Student: The target is an alpha/beta hydrolase fold-3 domain-containing protein from the Terrabacteria group.

Target sequence: MTNQTPNSDVVNLDSSEAESQDNFTPVTTEEGKLQQLIEWLEEHVSAYSYLSEVVPLGASEEDIRKARASVNDRGARMPDAIIHGSMMVLGAAVNHSSPYLAYADGKVEVTDTTVGDSPSVPVRVFVPKDPTGSVVVAAHGGAFWMGDGSLRENSFGPNMAALAARSGAIVVDVDYRLAPEHKVSEAVNDIVRVVASVADDSLQLQKLGAMPISDQNPIVLYGVSSGGHNVVSAVDQISQDTPVALLLVAPALDLRGAPAVWLQAFFGTSDDSAKEVSPGLHEPSRSMRVHVQAATRDTVVRPATEYLKKVEEAGGEASQAEFLATHQIAVPKVQREQITDAARFILEATHTERELPEDPAGEYDKEAIDRQNEESWGKS

Starting minibinder: MKKIDAKKVLKKIIKILEKNQKKMTLEDVSKIVKEVVEKETKDGDKEEKKALEKVYYHILGTFIFG

Tutor: Every structure and outcome here is computed by a prediction model, and none has been measured.

Student: What happens on changing the binder's lysine 22 to glutamine?

Tutor: Predicted binding stays about level, so the starting design remains the running best. In this loop, lysine forms a salt bridge with the target's Glu322 and a backbone hydrogen bond with Asp298. Glutamine gives these up but hydrogen-bonds to Glu322 and the Ala295 backbone, which may compensate.

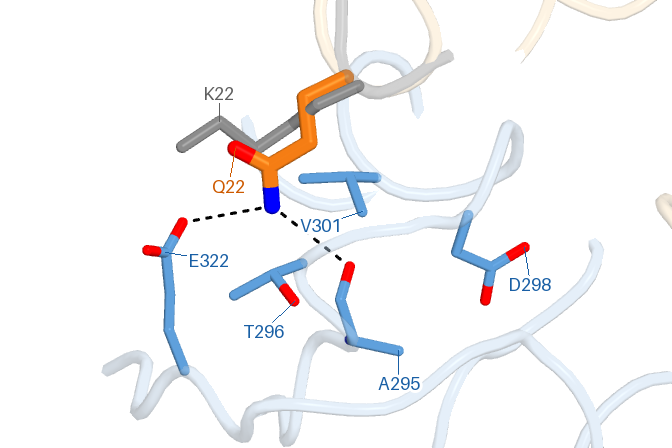
Lysine 22 to glutamine near the target's Ala295, Asp298 and Glu322, with the old side chain gray, the new one orange and target residues blue. Here and below, any dashes link polar atoms that lie close in one sampled model; a bond that most other predictions lack is treated as absent in the text.

Student: And glycine 61 to glutamine, in the third helix?

Tutor: This mutant is a better predicted binder and becomes the running best. Glycine only grazes the target's Trp262, whereas glutamine reaches Trp145 and Met146 and hydrogen-bonds to Trp145. Its length and amide tip seem to put empty space to use. The binder's His58 also gains contact with the target's Leu51.

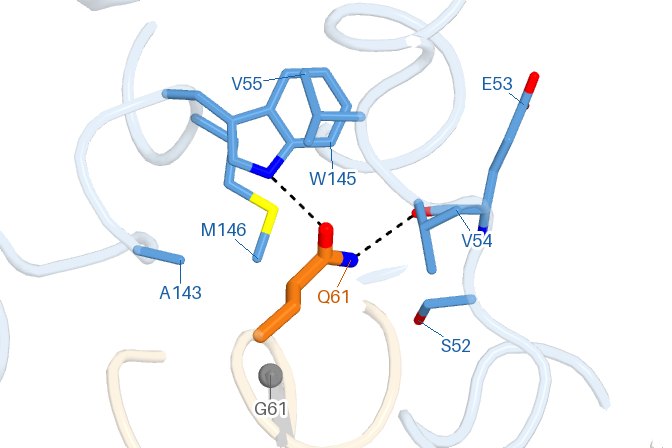
Glycine 61 to glutamine, with the target's Trp145 and Met146.

Student: What about leucine 17 to phenylalanine, in the first helix?

Tutor: It makes no real difference in silico, and leucine stays. Both side chains rest against the target's Thr299, and the larger ring finds no additional partner.

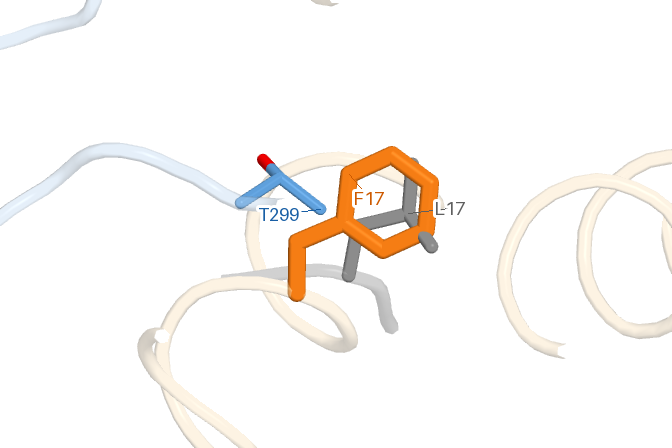
Leucine 17 to phenylalanine, beside the target's Thr299.

Student: Suppose we change glutamine 21 to methionine and lysine 22 to arginine.

Tutor: The pair is predicted to stabilize the complex, and both are carried forward. Gln21 lies against the target's Arg297 alone, while the flexible, nonpolar methionine also covers Asp298 and Thr299. Arginine keeps the Glu322 salt bridge, though lysine's backbone bonds to Asp298 and Thr299 disappear. Methionine's broader contact may help, but neither change is tested separately.

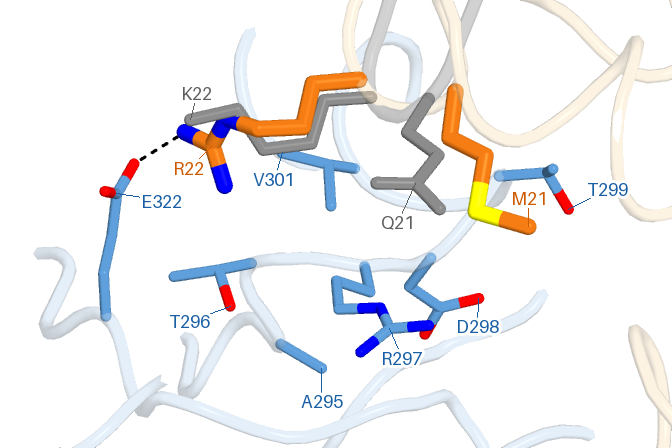
Glutamine 21 to methionine and lysine 22 to arginine, with the target's Arg297, Asp298, Thr299 and Glu322.

Student: How about glutamate 27 to tyrosine, histidine 58 to tyrosine, phenylalanine 63 to valine and isoleucine 64 to serine?

Tutor: That mutant underperforms the running best in silico and is dropped. Tyr58 still touches the target's Leu51 and Ser52 but loses histidine's hydrogen bonds to Ser52. Tyr27 keeps the backbone bond to the target's Arg256, Val63 gains one to Thr299, and position 64 stays loosely engaged. The lost Ser52 bonds could matter, but the blame cannot be assigned.

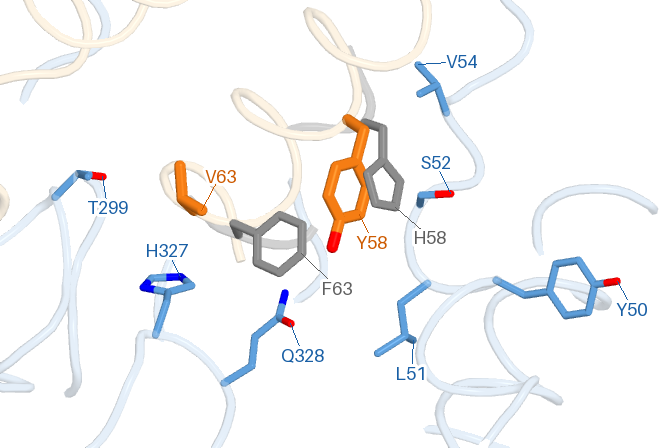
Histidine 58 to tyrosine and phenylalanine 63 to valine, with the target's Leu51, Ser52 and Thr299.

Student: And lysine 7 to leucine with methionine 24 to aspartate?

Tutor: These are predicted to impair binding severely, so neither is kept. Lys7 only brushes the target's Ser49, and leucine has no lasting partner. Either residue at 24 merely skims the target's Thr299, Arg302 and Pro303. Nearby, the binder's Met21 and Arg22 lose contact with Thr299 and Thr296 respectively. Aspartate might unsettle the binder's loop, but the contacts hardly explain so large a drop.

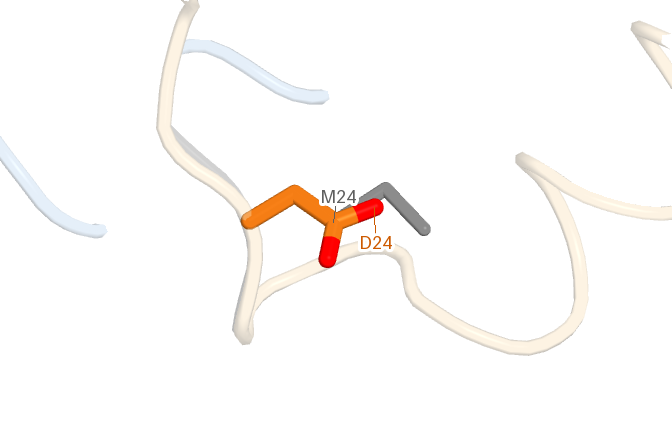
Methionine 24 to aspartate, with no target residue near enough to draw.

Student: What does lysine 23 to glutamate do alongside glutamine 61 to methionine?

Tutor: It gives a poorer predicted binder, and the running best stands. Position 23 keeps its backbone bond to the target's Arg302. Methionine at 61 retains contact with Trp262 but cannot reproduce glutamine's hydrogen bonds to Trp145 and the backbone of Glu53 and Val55. Losing that amide is the likelier cause, although the charge reversal at 23 may contribute.

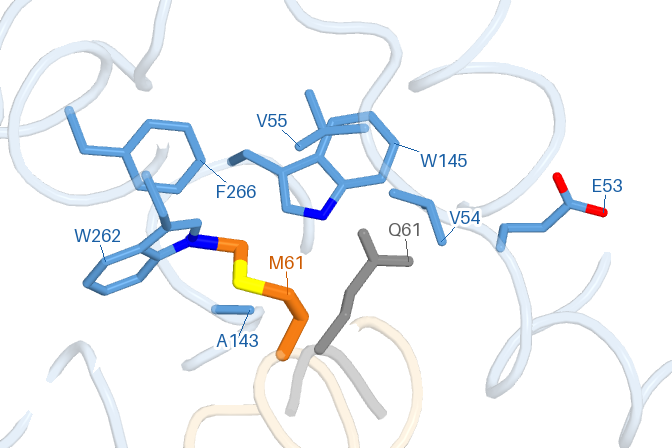
Glutamine 61 to methionine, with the target's Glu53, Val55, Trp145 and Trp262.

Student: Consider leucine 26 to glutamine, tyrosine 57 to methionine, phenylalanine 63 to serine and glycine 66 to serine.

Tutor: The mutant underperforms by a wide margin in silico and is discarded. The binder shifts on the target. Leu26 nestles along the target's loop from Leu255 to Ala258, whereas polar glutamine sits by Asp254 and Pro303. Met57 loses the tyrosine ring's contacts with the target's Val261 and Trp262. Ser63 finds no stable partner, and Ser66 trades a backbone bond to Gly142 for one to Ser225. Weaker hydrophobic anchoring is a plausible explanation for the group.

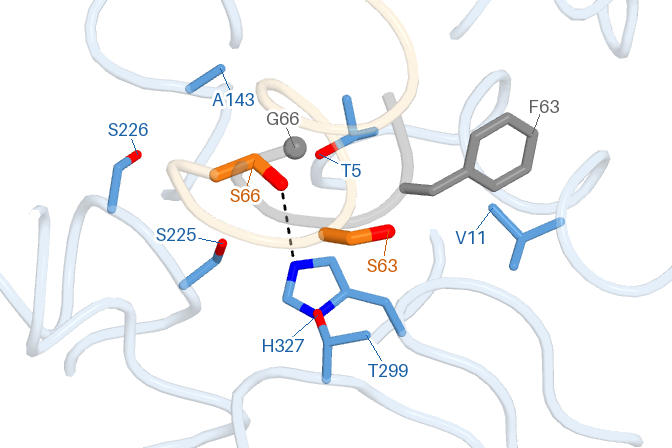
Glycine 66 to serine and phenylalanine 63 to serine, with the target's Ala143, Ser225 and Thr299.

Student: What of arginine 22 to lysine, methionine 24 to isoleucine, tyrosine 56 to glycine and phenylalanine 63 to valine?

Tutor: Together they are predicted to destabilize the complex greatly, and none is kept. The model cannot place this binder reliably, so its new contacts are unknown. In the running best, Arg22 pairs with the target's Glu322 and Tyr56 leans on Pro259, while Met24 and Phe63 make only glancing contact. Glycine removes a ring and could weaken the third helix, but that is conjecture.

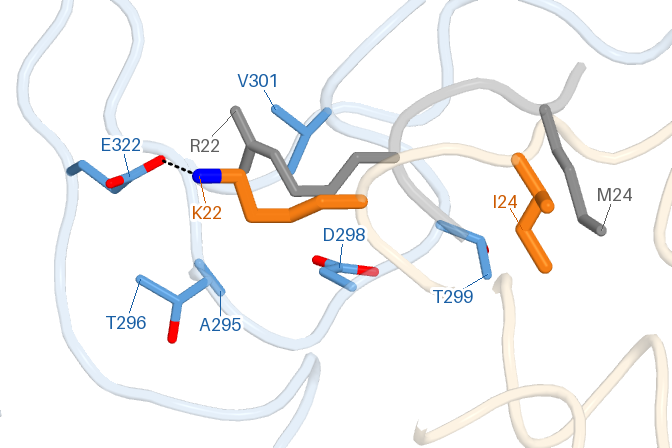
Arginine 22 to lysine and methionine 24 to isoleucine, with the target's Thr296, Thr299 and Glu322.

Student: And isoleucine 64 to serine on its own?

Tutor: Predicted binding is essentially unchanged, so isoleucine stays. It only skims the target's Ser225, Thr299, Val300 and His327. Serine adds a hydrogen bond to Thr299, while the binder's Phe65 gains contact with Phe266 but loses a backbone bond to Ala143. These shifts may cancel.

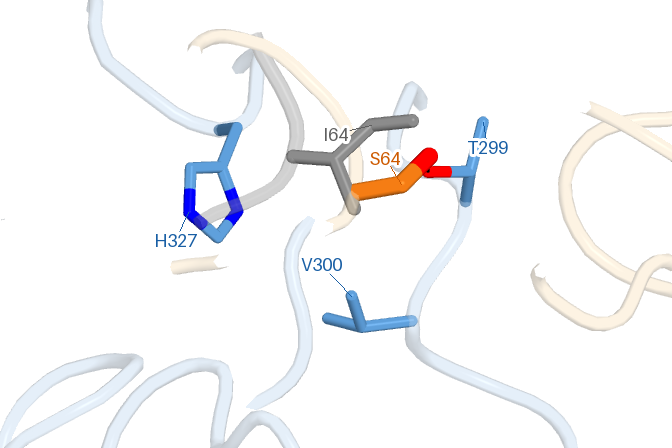
Isoleucine 64 to serine, with the target's Thr299, Val300 and His327.

Student: What about isoleucine 64 to glycine?

Tutor: Glycine outperforms isoleucine in silico and joins the running best. It too makes only faint contact, with the target's Ala252, Thr299 and Val300, and contacts elsewhere are both gained and lost. Since serine brings no benefit, simply shrinking the side chain seems insufficient. Glycine's backbone freedom may help the binder's tail settle.

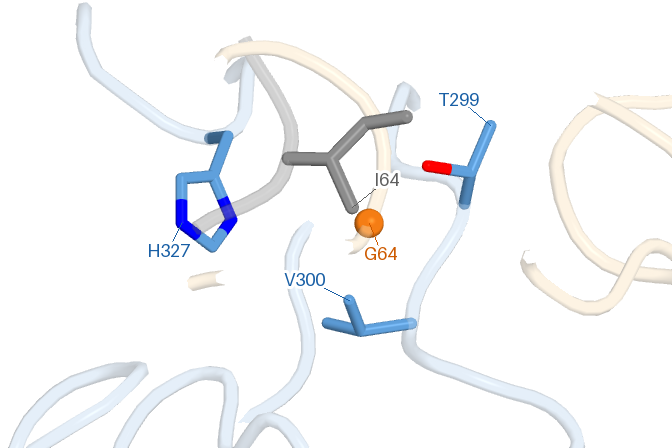
Isoleucine 64 to glycine, with the target's Thr299, Val300 and His327.

Student: Take lysine 11 to leucine, serine 30 to asparagine, histidine 58 to lysine and threonine 62 to serine.

Tutor: This set is predicted to improve binding and makes the new running best. Leu11 meets the target's Glu42, where lysine had no regular partner, and Asn30 preserves serine's hydrogen bond to the Gly257 backbone. Lys58 replaces histidine's bond to the target's Tyr50 backbone with bonds to the Tyr48 and Leu51 backbones, and adds a salt bridge with Glu53. Ser62 turns a slight touch on Gln328 into a backbone hydrogen bond. A long, positive side chain suits backbone carbonyls and a glutamate, but the credit belongs to the set.

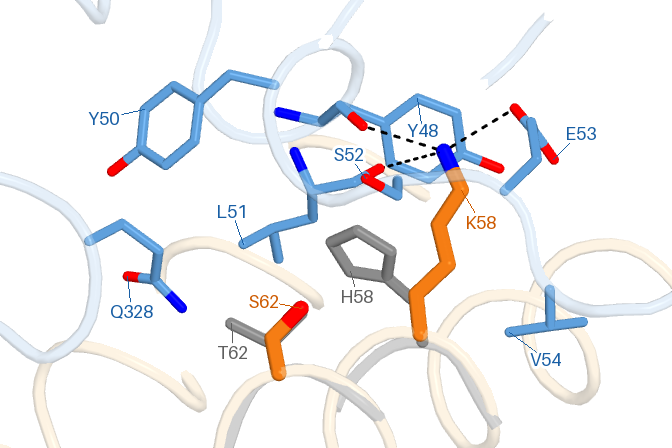
Histidine 58 to lysine and threonine 62 to serine, with the target's Tyr48, Leu51, Glu53 and Gln328.

Student: And serine 62 to asparagine?

Tutor: The two are comparable predicted binders, so serine remains. Asparagine keeps the bond to the target's Gln328 and reaches Leu51 and the Ser52 backbone. Meanwhile the binder's Lys58 loses its bond to Leu51, perhaps offsetting the gain.

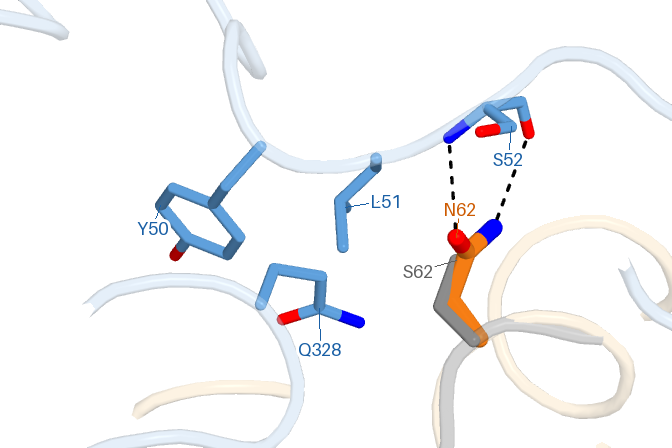
Serine 62 to asparagine, with the target's Leu51, Ser52 and Gln328.

Student: Which design is best overall?

Tutor: The one carrying Leu11, Met21, Arg22, Asn30, Lys58, Gln61, Ser62 and Gly64. It is a far better predicted binder than the start, with a confidently modelled interface.

Its sequence: MKKIDAKKVLLKIIKILEKNMRKMTLEDVNKIVKEVVEKETKDGDKEEKKALEKVYYKILQSFGFG

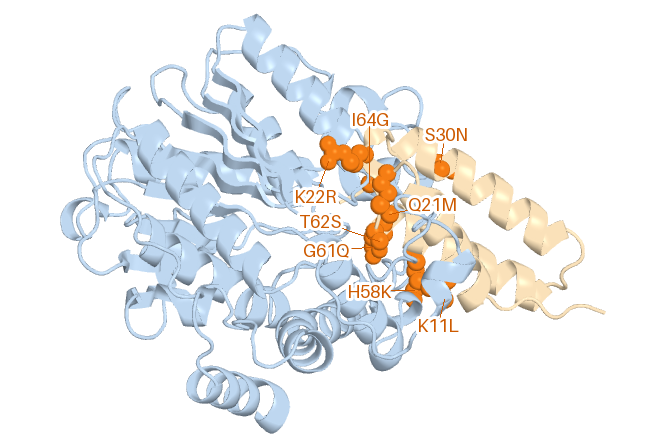
The whole final complex, with the target pale blue, the binder pale orange and side chains that differ from the start as orange spheres.

Student: So what does this target want from a binder?

Tutor: The predictions favor nonpolar and aromatic anchors: binder Leu26 along the target's Leu255 to Ala258, Tyr57 and Leu60 against Pro259 and Trp262, and Phe65 among Phe144, Trp262, Phe266 and Phe267. They favor glutamine at binder position 61, bonding to the target's Trp145, and glycine at 64. From combined changes, they also support methionine at 21 over the target's Arg297 to Thr299, arginine at 22 facing Glu322, and lysine at 58 facing Glu53.

Extra bulk at binder positions 17 and 62 brings no predicted gain. The predictions caution against losing the amide at 61, making 26 polar, removing the rings at 56 and 57, or charging 24, though each warning comes from a mutant with several changes.